The target is L-amino acid N-acyltransferase YncA from Halobacteria, or possibly one domain of it; enzymes of this kind transfer an acyl group onto the amino group of an amino acid. The binder is a nanobody, a single antibody domain that reaches its target mainly through three loops, CDR1 to CDR3.

The site on the target has two characters. One part is acidic, with E42 in a loop and E47, E48 and E51 on a helix. The other is rich in aromatic and nonpolar side chains, among them W21, Y25, F43 and Y44. Beside them, a strand carries D92, R94 and H95, a short run of charged and polar groups.

Every structure here is a computed model, and each variant's effect on binding is inferred from such models, not measured. Residues are numbered sequentially along each chain, not by an antibody scheme.

Target sequence: MIRNAREDDFPGIRTTVQESWIATYSDYLGTDTVRTHVTSNEFYHSEELKERLADSEGVVLVVDDDAAGIIGYLYLTWDTTASSYLDANEADLRHIYLHPDYYGEGIGTRLLERGLKTLPESIDRVKVLFHPKNDGARAFYAAKNFESSGLLDLDPSKVGMPSSNVDPPEMYVRDLRENPP

Starting binder sequence: QVQLQESGGGLVQAGGSLRLSCAASGGRVKFQVMAWFRQAPGKAREFAAGIYRIDGSTDYEDSVKGRFTISRDNAKNTMYLQMNSLKPEDTAVYYCAADRDSRGNFIIFAWMYEYWGKGTQVTVSS

A model of the two together, with the target as the first chain:
């Protein structure tokens, strides 16, 4: 079921992420806004997905269900040269999504743990960013031995006013020496 | 370290034009999306215009559509904003923003952009 992604998976990946975004973000970003963006041609474009597969310092996994097709997607990368917040020996959990019909079945845990097992032995810590209003993500990462590292310290002048919908992302971190997969 | 640097801001009379530039330096990051946000005094930072790398498609806030044109030079990793028919309500600090992929960067949502410039002031006098 859990395996490396390939180009044939791209339509299934896109659909899974579309449905996950609609289920997750509609309540605080607005349903019409979310639907407009996830249905745009640019959302999870096949050429962008192809570039993620080509990331020599990354891994892309899917959950392939015999009946439903692609129901899960994960992208991990440890390319520190492209990151604003990774140190050496750290990895970035860029994406993890399940189709919302498959929540609560332990699939997300298996996908995450399988992804963590692919990391080079030199990687000691995994970082993830998510919207601070995403309570489901917070609960999931806390249950998977990630701990809060606070809000990502972006320059306040860059991210705007306190009263806007511009909230800094929340960072959680898993120490792989203490909590190996 | 990747850095974004805006230039081209200034003082201009209503009806005038300005061209903003945003240059990326300090790394070899492919930005899948780049955008301009603006923040007027006492207001929230708002999306103005955005552009995708792969197909060059663009999006604009309604109040600037037809007056502003966003473009990018992928070889130089540089984005431009041509602002025509400027109005006093266009007075703001304009920020360049960019991100490595478009999954979490709906072009209008500032909170999802990883990279930001320091901003450039545009002042439109009446």
């Amino acid at each position: 079921m859990i395996r490396n992604a390939r180009e044939d998976d791209f339509p299934g990946i896109r659909t899974t992420v579309q449905e996950s975004w609609i289920a997750t973000y509609s309540d605080y970003l607005g349903t019409d806004t979310v639907r407009t963006h996830v249905t745009s041609n640019e959302f999870y474009h096949s050429e962008e997905l192809k570039e993620r597969l080509a990331d020599s310092e990354g891994v892309v996994l899917v959950v392939d269900d015999d009946a439903a097709g692609i129901i899960g997607y994960l992208y991990l990368t440890w390319d520190t040269t492209a990151s604003s917040y990774l140190d050496a020996n750290e990895a970035d959990l860029r994406h993890i999504y399940l189709h919302p019909d498959y929540y609560g079945e332990g699939i997300g845990t298996r996908l995450l743990e399988r992804g963590l097992k692919t990391l080079p032995e030199s990687i000691d810590r995994v970082k993830v960013l998510f919207h601070p209003k995403n309570d489901g993500a917070r609960a999931f990462y806390a249950a998977k031995n990630f701990e809060s590292s606070g809000l990502l310290d972006l320059d306040p002048s860059k991210v705007g006013m306190p009263s806007s919908n511009v909230d800094p992302p929340e960072m959680y971190v898993r120490d792989l020496r203490e909590n190996p997969p | 370290q990747v850095q974004l640097q805006e230039s081209g801001g200034g003082l201009v009379q209503a009806g005038g034009s300005l061209r903003l530039s945003c240059a990326a330096s300090g790394g070899r990051v492919k930005f899948q999306v780049m955008a301009w946000f603006r923040q007027a005094p006492g207001k929230a930072r708002e999306f103005a215009a955005g552009i995708y790398r792969i197909d060059g498609s663009t999006d604009y806030e309604d109040s600037v559509k037809g007056r502003f044109t966003i473009s990018r030079d992928n070889a130089k990793n540089t984005m431009y904003l041509q602002m025509n028919s400027l109005k006093p309500e266009d007075t703001a600090v304009y920020y360049c923003a960019a991100d490595r992929d478009s999954r979490g960067n709906f072009i209008i949502f500032a909170w999802m952009y990883e990279y930001w410039g320091k901003g450039t002031q545009v002042t439109v006098s009446s």

The starting design is the first running best. Each variant is compared with the running best of its moment.

## Trial 1: M112→F

This variant changes one residue in the binder's CDR3, methionine to phenylalanine. It is predicted to leave binding about the same, so the starting design remains the running best. M112 lies against the target's W21, and F112 has no lasting contact with the target. Both side chains are nonpolar, and the lost contact was probably a minor one. Elsewhere, the side chains of R100 and Y115 pick up hydrogen bonds to the backbone of A82 and S84.

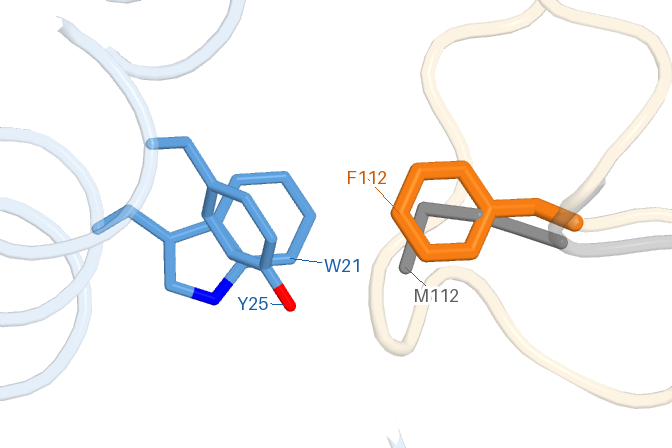
Close-up of M112→F, with the old side chain in gray, the new one in orange and the target's W21 and Y25 in blue. These views use one predicted model apiece and draw its polar contacts as dashes; the text counts only contacts that most of the models share.

## Trial 2: D101→K

Here the edit replaces an aspartate in the middle of CDR3 with a lysine. The variant is predicted to impair binding severely, and it is not carried forward. In the running best, D101 forms a salt bridge with the target's R94 and a hydrogen bond with H95, although it also sits near the acidic E48. Lysine reverses the charge, which likely sets two positive groups against each other at R94. The model finds no dependable placement for this variant, so its contacts cannot be compared.

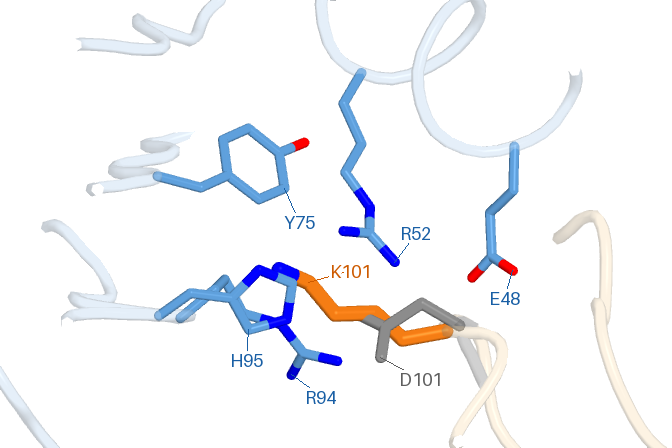
Close-up of D101→K, the variant laid onto the earlier design's pose, near the target's E48, R94 and H95.

## Trial 3: F106→P

The edit puts proline in place of a phenylalanine near the tip of CDR3. Binding is predicted to be essentially unchanged, and the running best stays. F106 rests against the target's W21 and H37, and so does P106. The smaller side chain is still nonpolar, which may be why the swap costs so little.

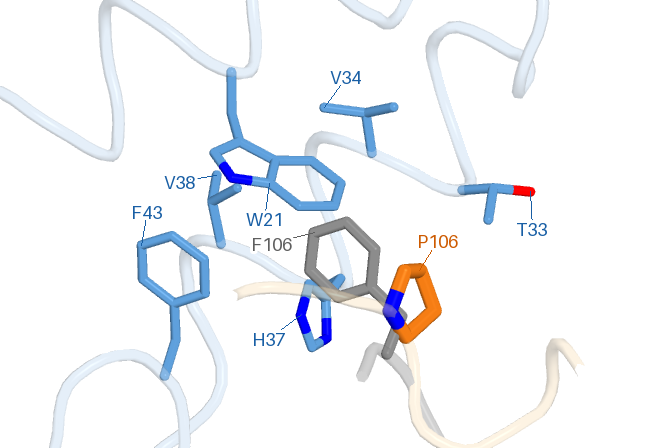
Close-up of F106→P beside the target's W21 and H37.

## Trial 4: E114→L

Late in CDR3, a charged glutamate becomes a nonpolar leucine. No real change in binding is predicted, and E114 is kept. That residue hydrogen-bonds to the target's S84 and forms a salt bridge with R94. L114 gives up both and settles against L129 and P169 instead. New nonpolar contact plausibly offsets the lost polar contact. Small shifts elsewhere go both ways: R45 reaches M161, while K30 loses its salt bridge with E51.

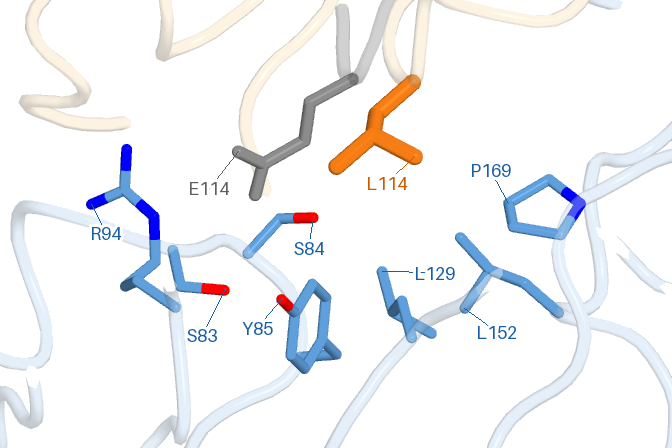
Close-up of E114→L, with the target's S84, R94, L129 and P169 among the residues drawn.

## Trial 5: D55→T

This edit swaps an aspartate in CDR2 for threonine. It is predicted to improve binding by a large margin, and T55 joins the running best. D55 sits close to the target's E42, two negative charges side by side. T55 is neutral and both hydrogen-bonds to E42 and lies against it. Relief of that repulsion is the likely reason. R100 also gains contacts with the target's S83 and Y85, while E114 loses its salt bridge with R94.

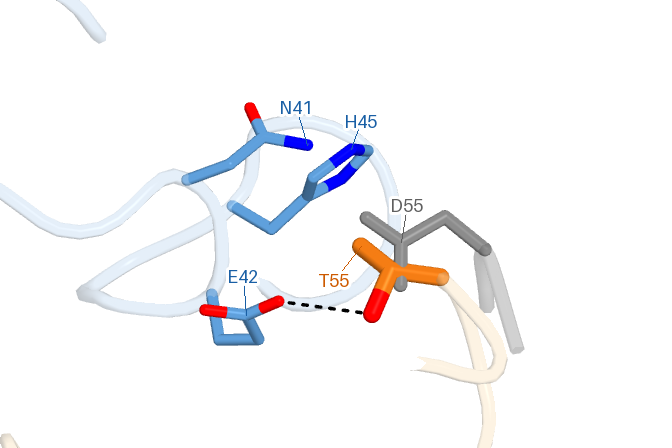
Close-up of D55→T beside the target's N41, E42 and H45.

## Trial 6: K30→R

One positive side chain replaces another in CDR1. Predicted binding is about level with the running best, which therefore stands. K30 forms a salt bridge with the target's E51; R30 keeps it and adds some packing. Since the charge is the same, a small effect is unsurprising. In CDR3, N105 gains contact with H37 as R103 loses its packing on H95.

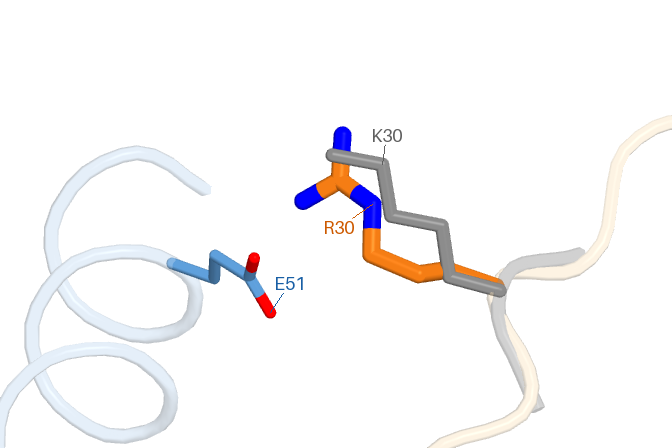
Close-up of K30→R beside the target's E51.

## Trial 7: F106→T

Position 106 changes again, this time to a small polar threonine. The prediction shows no meaningful difference, and F106 stays. In the current running best, F106 lies against the target's W21, L29, T33, V34 and H37; T106 keeps only H37. Losing so much nonpolar contact at so little cost suggests that this packing adds little to predicted binding.

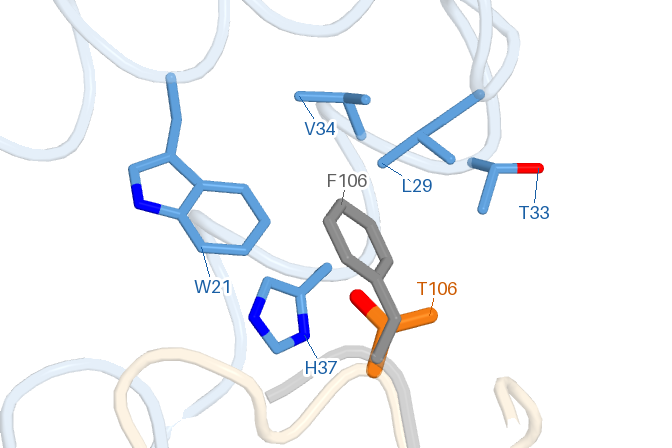
Close-up of F106→T, with the target's W21, L29, T33, V34 and H37.

## Trial 8: F106→Y

The same phenylalanine becomes tyrosine, which keeps the ring and adds a hydroxyl. Again binding is predicted to hold steady, with no change to the running best. Y106 lets go of the target's W21 and L29 but stays against T33, V34 and H37. Its side chain hydrogen-bonds to the backbone of V34, and its own backbone bonds to H37. The polar gains and nonpolar losses may roughly cancel.

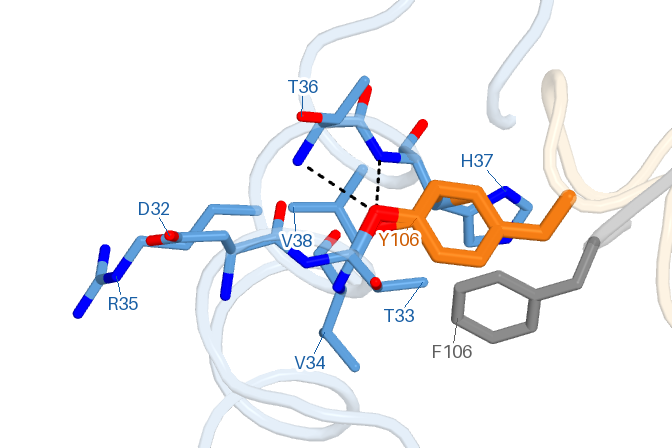
Close-up of F106→Y near the target's T33, V34 and H37.

## Trial 9: I54→S + D101→E + R103→W + G104→L

This variant combines one edit in CDR2 with three in CDR3. It is predicted to impair binding severely, and none of the four is kept. I54 lies against the target's H45, E47 and E48, whereas the smaller S54 keeps only H45. E101 still pairs with R94 and bonds to H95. W103 gains broad contact, including F43 and Y44, and L104 reaches W21. These contacts do not explain so large a loss, and the edits were not separated, so no single one can be blamed.

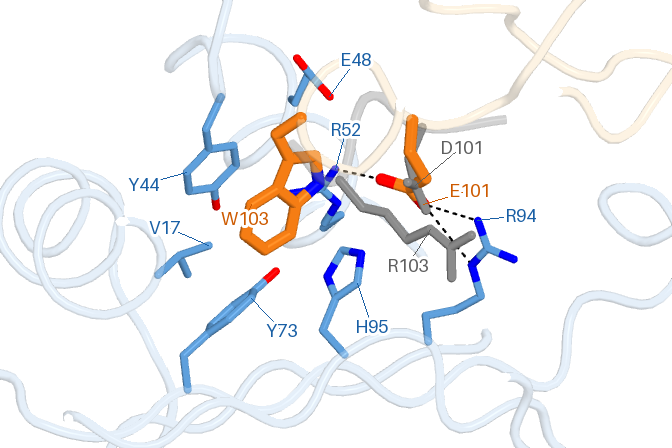
Close-up of R103→W and D101→E, with the target's F-loop neighbor Y44 and strand residues R94 and H95.

## Trial 10: A110→G

The edit trims a CDR3 alanine to glycine. Predicted binding barely moves, and A110 remains. That alanine only grazes the target's V166, and G110 does not touch the target at all. With so little contact to lose, a negligible effect makes sense.

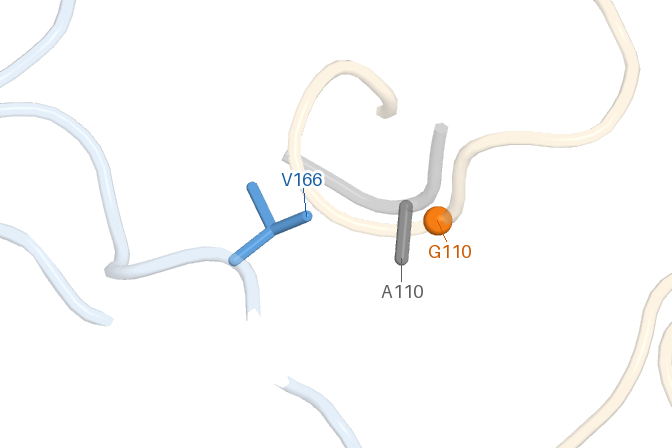
Close-up of A110→G near the target's V166.

## Trial 11: G104→F

A CDR3 glycine gives way to a large aromatic side chain. The variant is predicted to bind about as well as the running best, which does not change. G104 makes only slight contact with the target's W21, H37, F43 and Y44. F104 packs instead on L129, F130 and P169. E114 regains its salt bridge with R94, while R100 loses its hydrogen bond to Y85. Why the added nonpolar contact brings no benefit is not clear from the model.

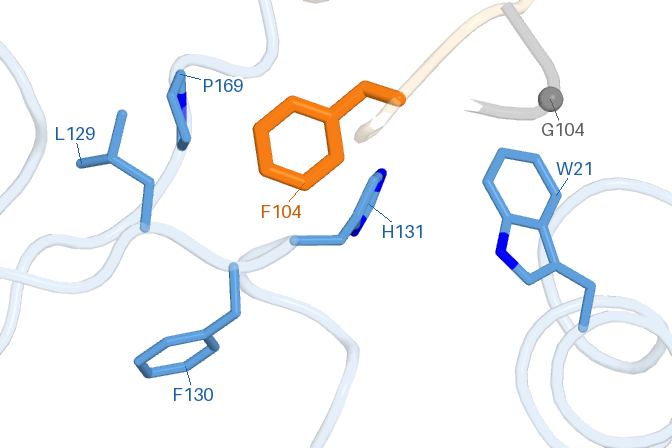
Close-up of G104→F, the old binder laid onto the new pose, near the target's L129, F130 and P169.

## Trial 12: Y52→E

In CDR2, a neutral tyrosine becomes a negatively charged glutamate. This is predicted to impair binding, and Y52 is retained. Both side chains lie against the target's E42, but E52 brings a second negative charge to it. Repulsion is the probable cause. The variant also loses R100's hydrogen bond to Y85, though E114 regains its salt bridge with R94.

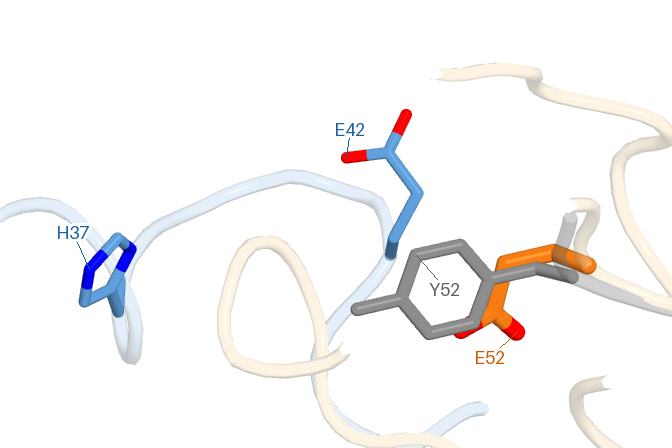
Close-up of Y52→E, with the target's H37 and E42.

## Trial 13: I54→T + D99→Q + R100→M + G104→Y

One CDR2 edit and three CDR3 edits are made together. The variant is predicted to impair binding severely, and the running best stands. T54 keeps contact with the target's E47 but loses H45 and E48. Position 99 touches nothing before or after. R100 has a salt bridge with D92 and a hydrogen bond to Y85; M100 retains only packing on A82. Y104 gains W21 and H37, while E114 loses its contacts with S84. Loss of the positive charge opposite D92 may contribute, but the combination cannot be untangled.

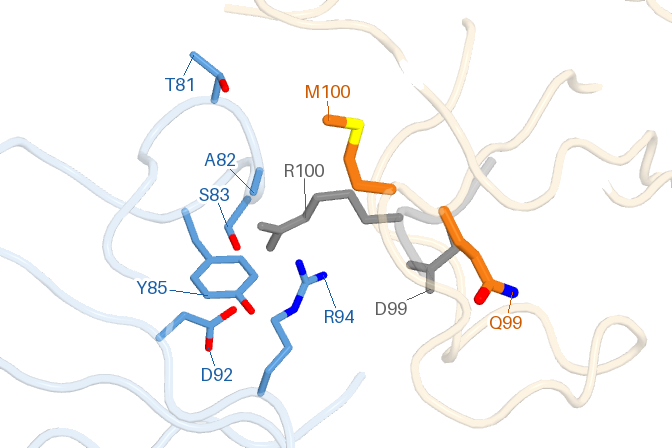
Close-up of R100→M and D99→Q, with the target's A82, Y85, D92 and R94.

## Trial 14: F106→S

Serine, small and polar, takes the place of F106. Once more, predicted binding is nearly the same, and the phenylalanine stays. Of the target residues F106 touches, S106 keeps only H37, adding a hydrogen bond from its own backbone. As with threonine, the lost nonpolar contact appears to matter little.

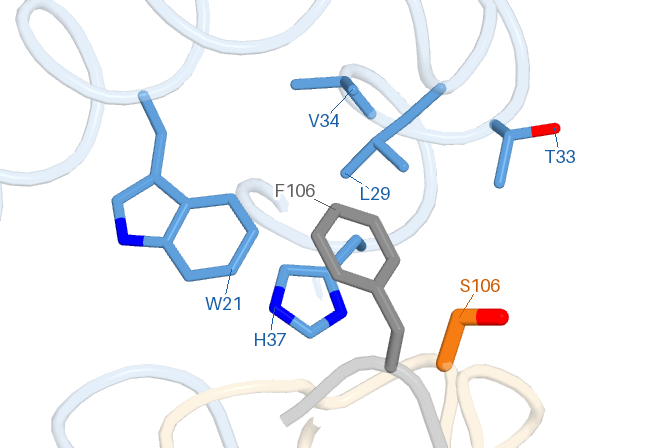
Close-up of F106→S, with the target's W21, L29, T33, V34 and H37.

## Trial 15: I54→Y + R103→L + N105→G + Y113→F

Again one edit falls in CDR2 and three in CDR3. Together they are predicted to improve binding, and all four join T55 in the running best. Y54 keeps the contacts of I54 and adds packing and a hydrogen bond to the target's E51. R103 sits near the like-charged R94, whereas L103 settles among V17, W21, F43, Y44, H95 and Y97. G105 and F113 make only slight contact. The nonpolar fit of L103 is a plausible contributor, but the binder also shifts on the target and the edits were not tested apart.

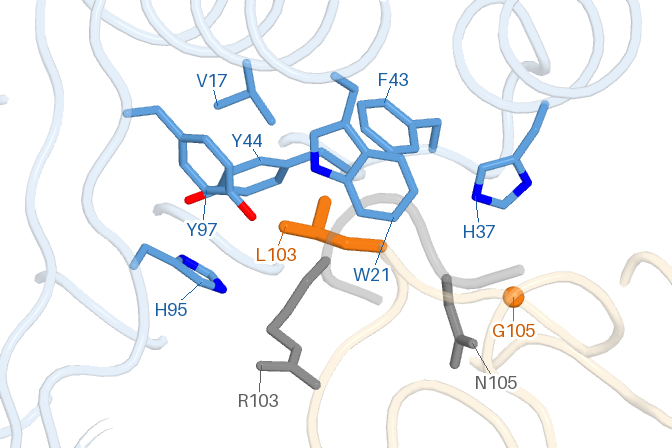
Close-up of R103→L and N105→G, with the target's W21, F43, Y44 and H95 among the residues drawn.

## Trial 16: K30→R

The lysine-to-arginine edit in CDR1 is made again, now on the new running best. This time it is predicted to impair binding, so K30 stays. R30 gains a salt bridge with the target's E51, where K30 only packs. Yet L103 loses W21 and its backbone hydrogen bond to H37, and I108 loses H37 as well. Those losses, in contacts the design lacked when this edit was first tried, may outweigh the added salt bridge.

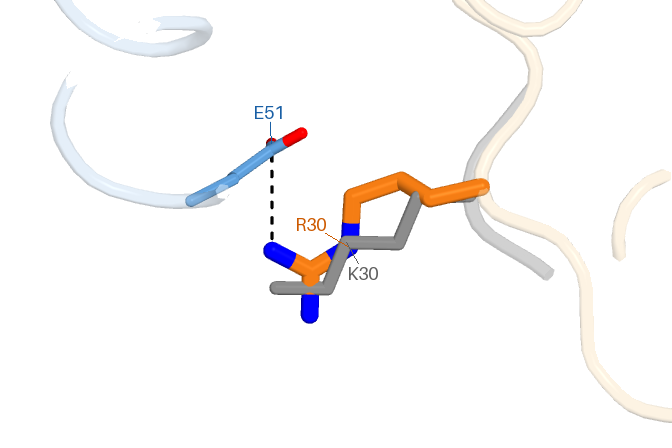
Close-up of K30→R beside the target's E51, in the later design.

## Trial 17: F31→L

In CDR1, a phenylalanine becomes a smaller nonpolar leucine. The variant is predicted to improve binding, and L31 enters the running best. Neither side chain has a lasting contact with the target, so any benefit must be indirect. Nearby, R28 gains salt bridges with the target's E57 and D79, a possible source of the gain. Against that, R100, E114 and Y115 each lose a contact.

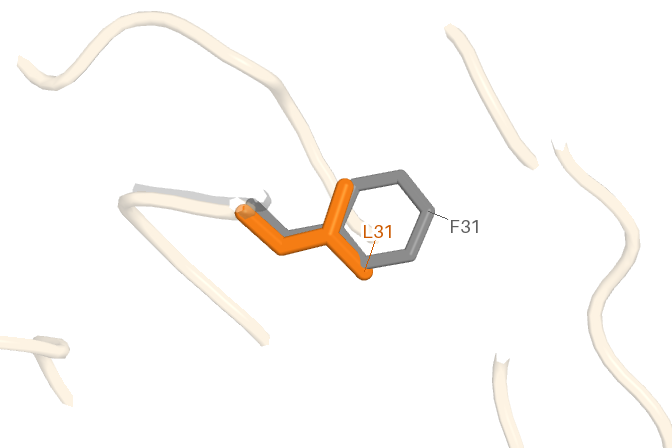
Close-up of F31→L, where no target residue is close enough to be drawn.

## Trial 18: S102→Y

The edit exchanges a small CDR3 serine for a bulky tyrosine. It is predicted to impair binding, and S102 is kept. The serine's side chain hydrogen-bonds to E48 and to the backbone of E42 and Y44 on the target, and its backbone also bonds to E48. Y102 loses these, packing on H37, E42 and F43 and bonding to S40. L103 also loses V17 and W21. The larger side chain probably does not fit this tight, polar spot.

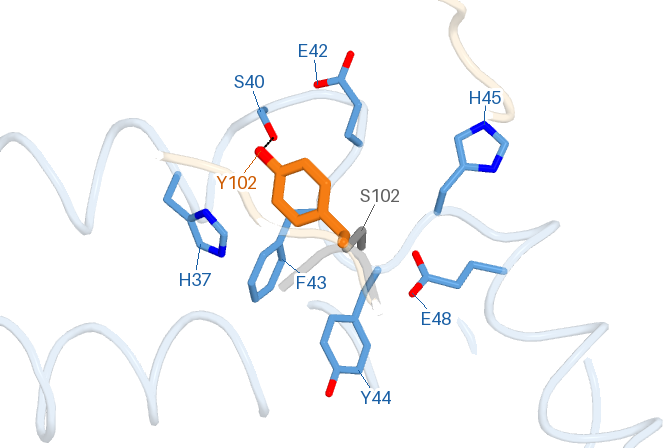
Close-up of S102→Y, with the target's H37, E42, F43 and E48 among the residues drawn.

With the trials complete, the overall best is the variant from trial 17. It carries D55→T, I54→Y, R103→L, N105→G, Y113→F and F31→L, and is predicted to bind far better than the starting design.

Final binder sequence: QVQLQESGGGLVQAGGSLRLSCAASGGRVKLQVMAWFRQAPGKAREFAAGIYRYTGSTDYEDSVKGRFTISRDNAKNTMYLQMNSLKPEDTAVYYCAADRDSLGGFIIFAWMFEYWGKGTQVTVSS

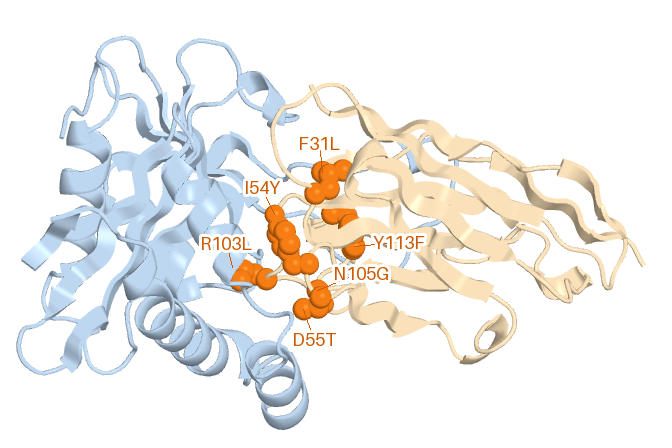
The whole final complex, with the target in pale blue, the binder in pale orange and the side chains that differ from the start shown as orange spheres.

## What this target wants from a binder

Facing the target's acidic patch, the predictions favor CDR2 side chains without negative charge. T55 and Y52 both sit at E42, and the clearest single lesson is that an acid at either position is predicted to cost binding. At position 54, tyrosine came in with a successful combination, and serine and threonine with failed ones; a large side chain there looks sensible but is unproven.

In CDR3, position 101 calls for a negative charge to meet R94, and lysine there is strongly disfavored. Position 102 favors a small, polar serine. A nonpolar leucine at 103 suits the pocket around W21, F43 and Y44, though its share of the gain was never isolated, and tryptophan there appeared only in a failed combination. Keeping R100 opposite D92 is prudent on the same limited evidence.

In CDR1, lysine at 30 is the safer choice in the final setting, and leucine at 31 helps without touching the target. Positions 106, 110, 112 and 114 tolerated every edit tried, as did 104 when changed alone, so they offer freedom rather than leverage. The things to avoid are acids near E42, a positive charge at 101 and bulk at 102.